The target is a MaoC family dehydratase from Pararhodobacter zhoushanensis.

Target sequence: MILPNWEDAMILEDLKTRIGQELGVSRWHLLDQSRIDRFADVTEDWQDIHVDPVAAAQTAFGGTIAHGFLSLSMISVMLYDVWADLAIADMGTGVNYGCDRLRFLAPVRSGTRIRGRFVLADVVEKRPGQYLLHTDIRVEAEGSERPVLAARWLSLIYRKG

Starting binder sequence: GKEFEIIKRGEYEFIVTPDGKYRYRITPKLMLVAKNVDDPKLVAKFYKDYKKYLSKAQVIQMLRVVKERFF

Predicted complex (target, then binder):
Amino acid sequence: MILPNWEDAMILEDLKTRIGQELGVSRWHLLDQSRIDRFADVTEDWQDIHVDPVAAAQTAFGGTIAHGFLSLSMISVMLYDVWADLAIADMGTGVNYGCDRLRFLAPVRSGTRIRGRFVLADVVEKRPGQYLLHTDIRVEAEGSERPVLAARWLSLIYRKG
Amino acid sequence: GKEFEIIKRGEYEFIVTPDGKYRYRITPKLMLVAKNVDDPKLVAKFYKDYKKYLSKAQVIQMLRVVKERFF
């Protein structure tokens, strides 16, 4: 070893020292009309405010908006960005366990980019090798100062090997 | 695509722009205007709602596709 200035790899247990800290911010994700239309088709929620720009323009929204549940559904991919950046060495499979106090705070206009900001609220090892992570998620819309969605997100993470 | 296309989703029918970027629900109002696509005053009034997205020629093209399909 010529230069031993190597940081120890983070492991799941190390997250306990990060409680109260921001874990990360995802990349931006575009909610264009094509994505909204596909989500409408999958969920069978074809309300005019989501799928018809002319009808939606005549509402208080002024144009089509994403389904609130589309924004919620994007949180999983946003969290993958955060885990990738943290590079937790013993992180295995993660599953969505649930969420608390979900609020849809503002509409997301078609063509808006959104991202997730995650603050670690708690880490509980429910049993050996199974970590329940509580994160406070705020979904941000590009060009807006206030979040469009807030929740306490619950992830169940299995330790590898 | 190259042309406007009508699609069905559940109990609804939509007309989709040639570039696939937008769809509009085929409403009774749209049906009425399509049936009367040769009435320039009616079409001009209807076009005002679409002008942010479509040219007037495209709106007429859309209405003709709907007329041919349903009338």

All structures and binding effects described here are computed predictions, and none is an experimental measurement.

Step 1 introduces p.Phe14Leu in strand 2 and p.Tyr50Leu in helix 2 of the binder, and ranks worse than the starting design, which remains the running best. Phe14 originally rests against target Trp46 and Val51, and Tyr50 against target Val54. With two smaller leucines the binder cannot be placed reliably, suggesting that at least one ring supplies useful surface.

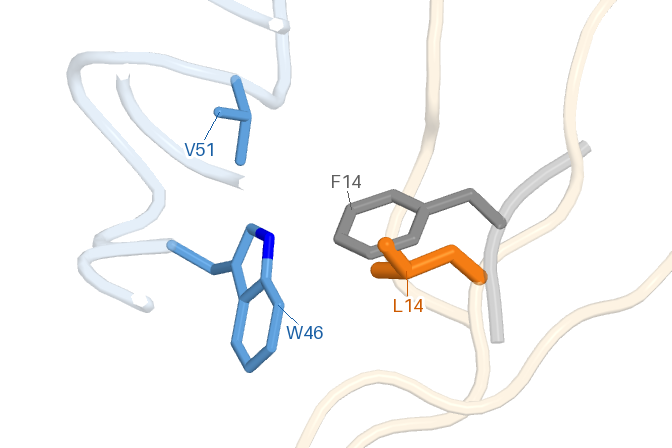
Close-up of p.Phe14Leu with target Trp46 and Val51, showing the old side chain in gray, the new one in orange and target residues in blue. These views use one predicted model apiece and draw its polar contacts as dashes; the text follows the consensus of the predictions, so the two can differ.

Step 2 combines p.Arg9Asp in strand 1 with p.Tyr24His in strand 3, giving a poorer predicted binder that is discarded. Arg9 lies against target Trp46 and forms a salt bridge with target Asp41, while Tyr24 covers target Pro53 and Val54. The variant has no dependable binding geometry; charge repulsion at position 9 or a smaller, more polar ring at 24 could be responsible.

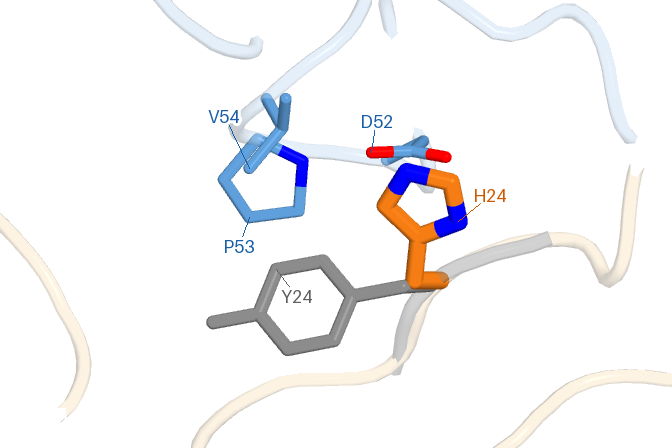
The p.Tyr24His change beside target Asp52, Pro53 and Val54, with the variant superimposed on the earlier design.

In step 3, p.Tyr24Phe and the loop change p.Thr27Arg yield a predicted gain and are carried forward. Phe24 preserves the contacts with target Pro53 and Val54, a nonpolar pair suited to a plain aromatic ring. Arg27 forms a salt bridge with target Asp48, whereas threonine had no consistent partner, and binder Asp49 loses its packing against target Val54. Neither change can be credited separately.

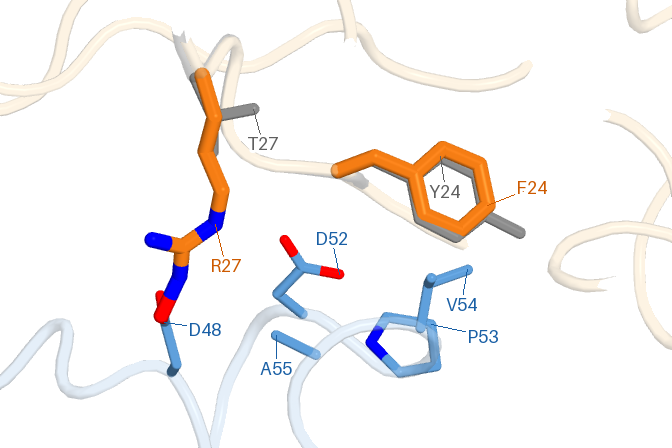
The p.Tyr24Phe and p.Thr27Arg changes with target Asp48, Asp52, Pro53 and Val54.

Step 4, p.Phe24Lys, is expected to give a much weaker binder and is dropped. The ring over target Pro53 and Val54 is gone, and the binder's placement becomes uncertain. A flexible, charged side chain probably suits this nonpolar patch poorly.

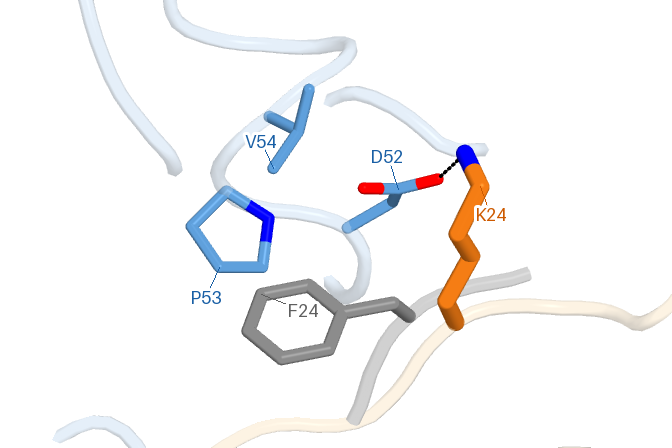
The p.Phe24Lys change near target Asp52, Pro53 and Val54.

Step 5 makes p.Tyr12Asn in strand 2, which outperforms the running best in silico and is kept. Tyr12 lay against target Trp46, which Asn12 only grazes. However, binder Phe14 gains packing against that tryptophan, and Arg27 adds a salt bridge to target Asp52. The smaller residue may let its neighbours settle more favorably.

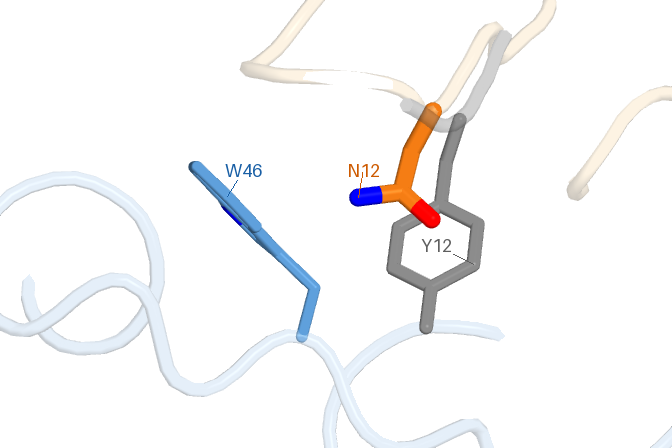
The p.Tyr12Asn change beside target Trp46.

Step 6 alters strand 3 with p.Arg23Val and p.Arg25Gly; the predicted loss is large, and neither is retained. Arg23 formed salt bridges with target Asp37 and Asp41, whereas valine makes only glancing contacts. Gly25 keeps the backbone hydrogen bond to target Asp52 but loses arginine's salt bridge to target Asp48 and hydrogen bond to the target Trp46 backbone. Poorer charge pairing with this acidic surface is a likely cause.

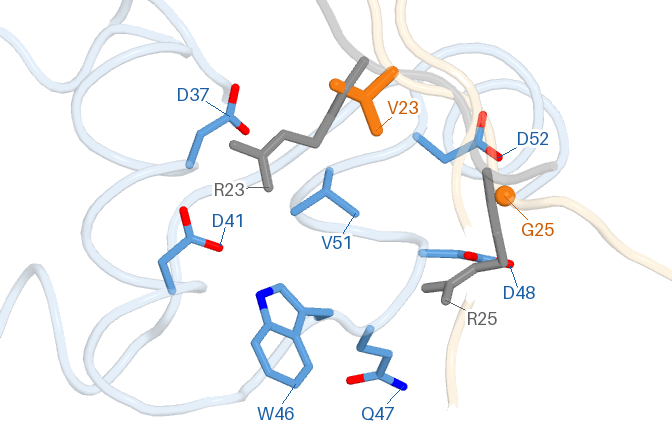
The p.Arg23Val and p.Arg25Gly changes among target Asp37, Asp41, Trp46, Asp48 and Asp52.

Step 7 pairs p.Pro40Glu in helix 2 with p.Phe71Gln at the C-terminus, ranks better, and becomes the running best. Neither position consistently touches the target before or after, so the contacts do not explain the result.

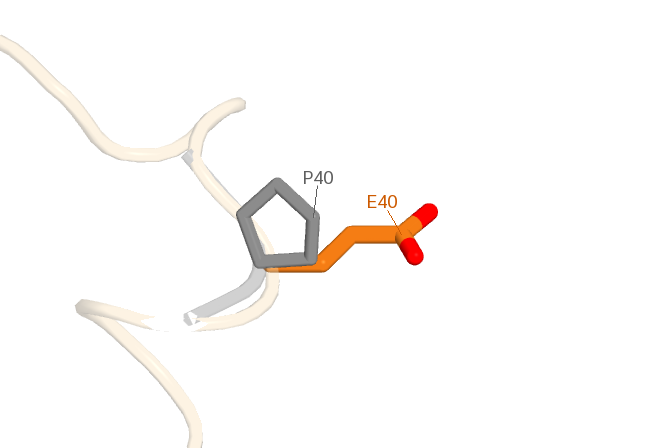
The p.Pro40Glu change, with no target residue close enough to be drawn.

With p.Arg9Ser and p.Arg27Asn, step 8 gives a far poorer predicted binder and is set aside. Ser9 still meets target Trp46 but no longer engages target Asp41, and Asn27 gives up the salt bridges to target Asp48 and Asp52. Both changes remove a positive charge, and this step cannot apportion the loss.

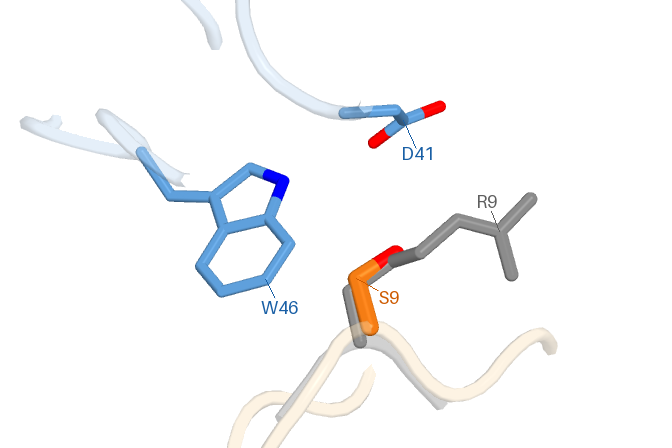
The p.Arg9Ser change with target Asp41 and Trp46.

Step 9, comprising p.Asn12Asp and p.Phe24Tyr, underperforms in silico, leaving the running best unchanged. Tyr24 contacts target Asp52 as well as Pro53 and Val54, but Asp12 has no stable partner and binder Phe14 loses its packing against target Trp46. That loss, or extra negative charge near an acidic target, may contribute.

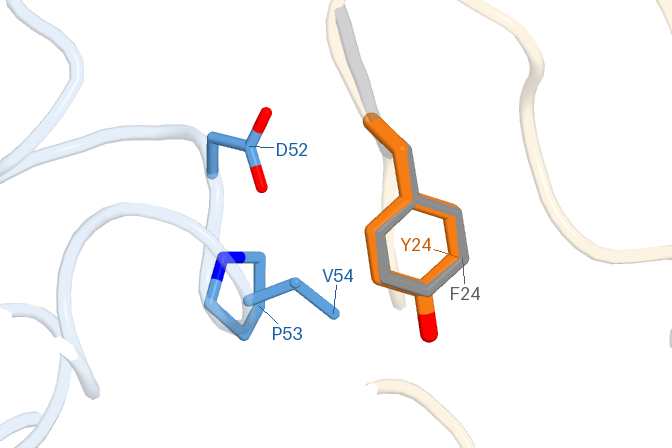
The p.Phe24Tyr change beside target Asp52, Pro53 and Val54.

Step 10 applies p.Arg23Ala, p.Arg27Ala and the loop change p.Tyr53Leu, ranks far worse, and is rejected. The two arginines paired with target Asp37, Asp41, Asp48 and Asp52, while binder Tyr53 lay over target Pro53 and Val54. No convincing arrangement of the complex emerges, plausibly because charge pairing and aromatic packing are reduced together.

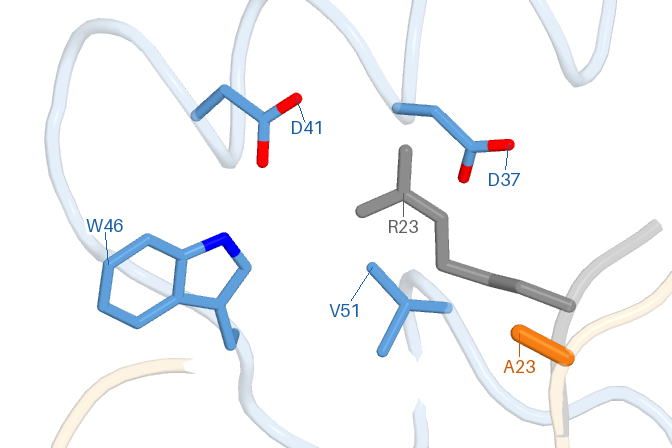
The p.Arg23Ala change with target Asp37, Asp41, Trp46 and Val51.

In step 11, p.Asn12Ile, p.Phe24Asn and the helix 2 change p.Asp49Phe produce a large predicted loss and are not kept. Asn12 and Asp49 only brushed the target, whereas Phe24 sat against target Pro53 and Val54. The variant cannot be positioned with confidence. Polar asparagine at 24 is a reasonable suspect given step 4, although it is not isolated here.

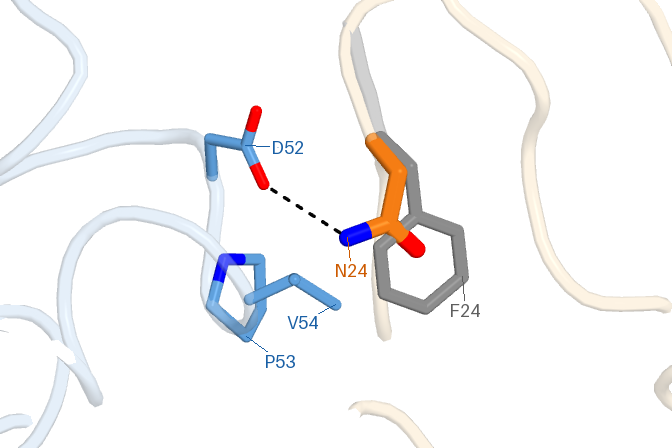
The p.Phe24Asn change near target Asp52, Pro53 and Val54.

Step 12 joins p.Phe14Met to the loop change p.Lys21Gly; the variant is expected to be a much weaker binder and is discarded. Met14 retains target Val51 but loses Trp46, while position 21 stays marginal, near target Gln33. Binder Arg23 and Tyr53 also lose packing against target Val51 and Val54, respectively. Methionine may replace the ring poorly, and glycine may loosen the loop.

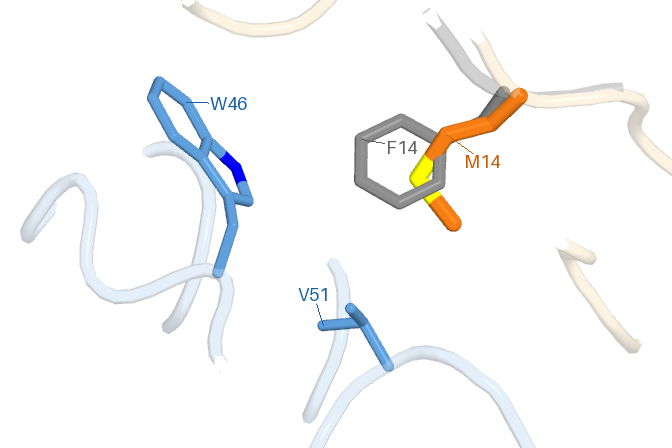
The p.Phe14Met change with target Trp46 and Val51.

Step 13 introduces p.Phe24Leu and p.Asp49Leu and ranks far worse, so the running best stands. Leu24 still meets target Pro53 and Val54, and Leu49, like aspartate, only skims target Val54 and Gln58. Binder Arg23 loses its packing against target Val51, but these small differences do not explain so large an effect.

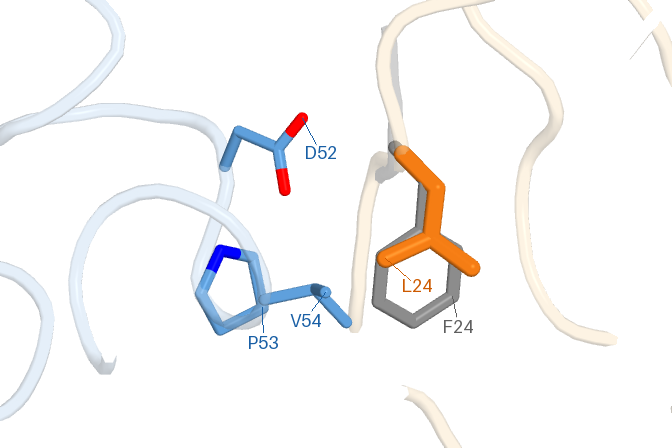
The p.Phe24Leu change beside target Asp52, Pro53 and Val54.

Step 14 combines the loop changes p.Phe4Val and p.Arg27Asn with p.Lys29Glu in helix 1, giving a better predicted binder that becomes the running best. Positions 4 and 29 have no persistent target contact before or after, and Asn27 forfeits the salt bridges to target Asp48 and Asp52. Binder Tyr22 shifts from target Pro53 to Gln33, and Arg23 loses packing against target Val51. The contacts leave the gain unexplained, but Arg27 is dispensable here, which points to p.Arg9Ser as the likelier problem in step 8.

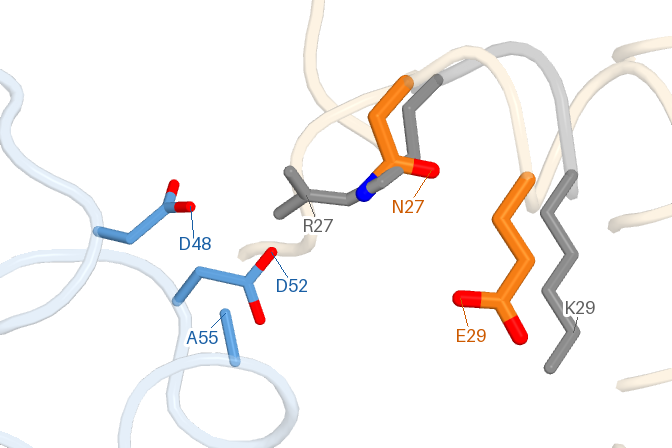
The p.Arg27Asn and p.Lys29Glu changes with target Asp48, Asp52 and Ala55.

In step 15, p.Phe24Trp with p.Tyr53Asn greatly underperforms in silico and is dropped. Both original rings covered target Pro53 and Val54, and the variant finds no well-defined placement. Tryptophan may be too bulky, asparagine too small and polar, or both.

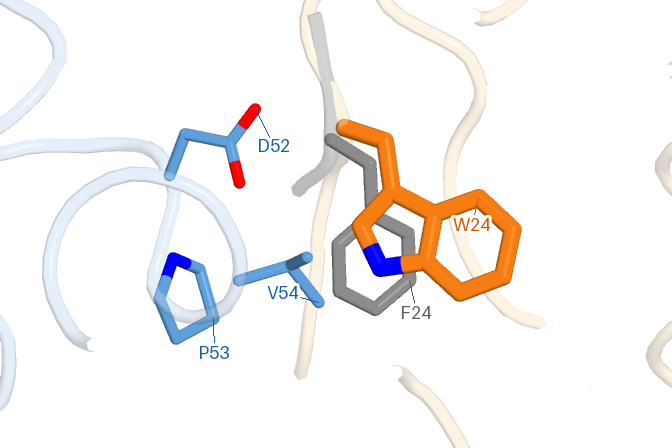
The p.Phe24Trp change near target Asp52, Pro53 and Val54, with the variant superimposed on the earlier design.

Step 16 makes p.Arg9Tyr alone, a large predicted loss that is not carried forward. Tyr9 still lies against target Asp41 and Trp46, but a hydrogen bond replaces the salt bridge to Asp41. Because the packing survives, the positive charge appears to be what matters.

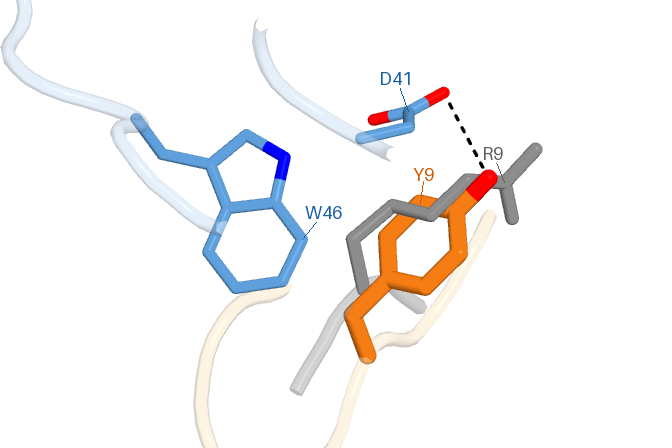
The p.Arg9Tyr change with target Asp41 and Trp46.

The overall best is the step 14 design, which ranks far better than the start and has a confidently predicted interface. It carries p.Phe4Val, p.Tyr12Asn, p.Tyr24Phe, p.Thr27Asn, p.Lys29Glu, p.Pro40Glu and p.Phe71Gln.

Final binder sequence: GKEVEIIKRGENEFIVTPDGKYRFRINPELMLVAKNVDDEKLVAKFYKDYKKYLSKAQVIQMLRVVKERFQ

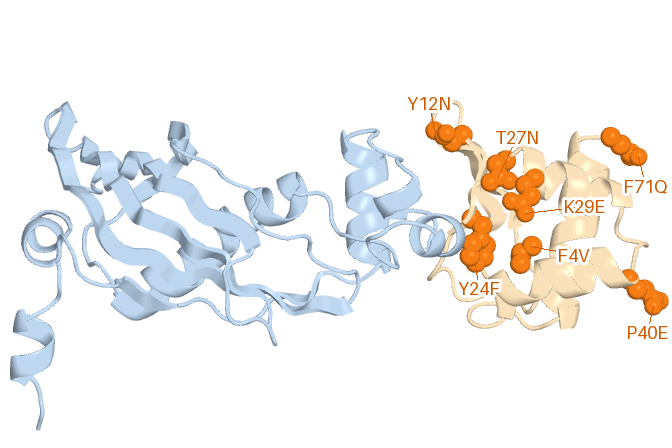
The whole final complex, with the target in pale blue, the binder in pale orange and side chains that differ from the start as orange spheres.

Against this target, the predictions favor arginines facing the acidic residues and aromatic rings on the adjacent nonpolar surface. Binder Arg9 pairs with target Asp41, Arg23 with target Asp37 and Asp41, and Arg25 with target Asp48, alongside hydrogen bonds to target Trp46 and Asp52. Binder Phe14 covers target Trp46 and Val51, while Phe24 and Tyr53 cover target Pro53 and Val54, supported by Tyr50 on target Val54 and Tyr22 on target Gln33. Among these, only Arg9 and Phe24 are tested by single changes; the case for the others rests on combined changes or modelled contacts.

The predictions also prefer asparagine to tyrosine at binder position 12 and do not require a salt bridge from position 27. They disfavor removing the charge at positions 9, 23 and 25, replacing the interface rings with aliphatic or polar side chains, and departing from phenylalanine at position 24.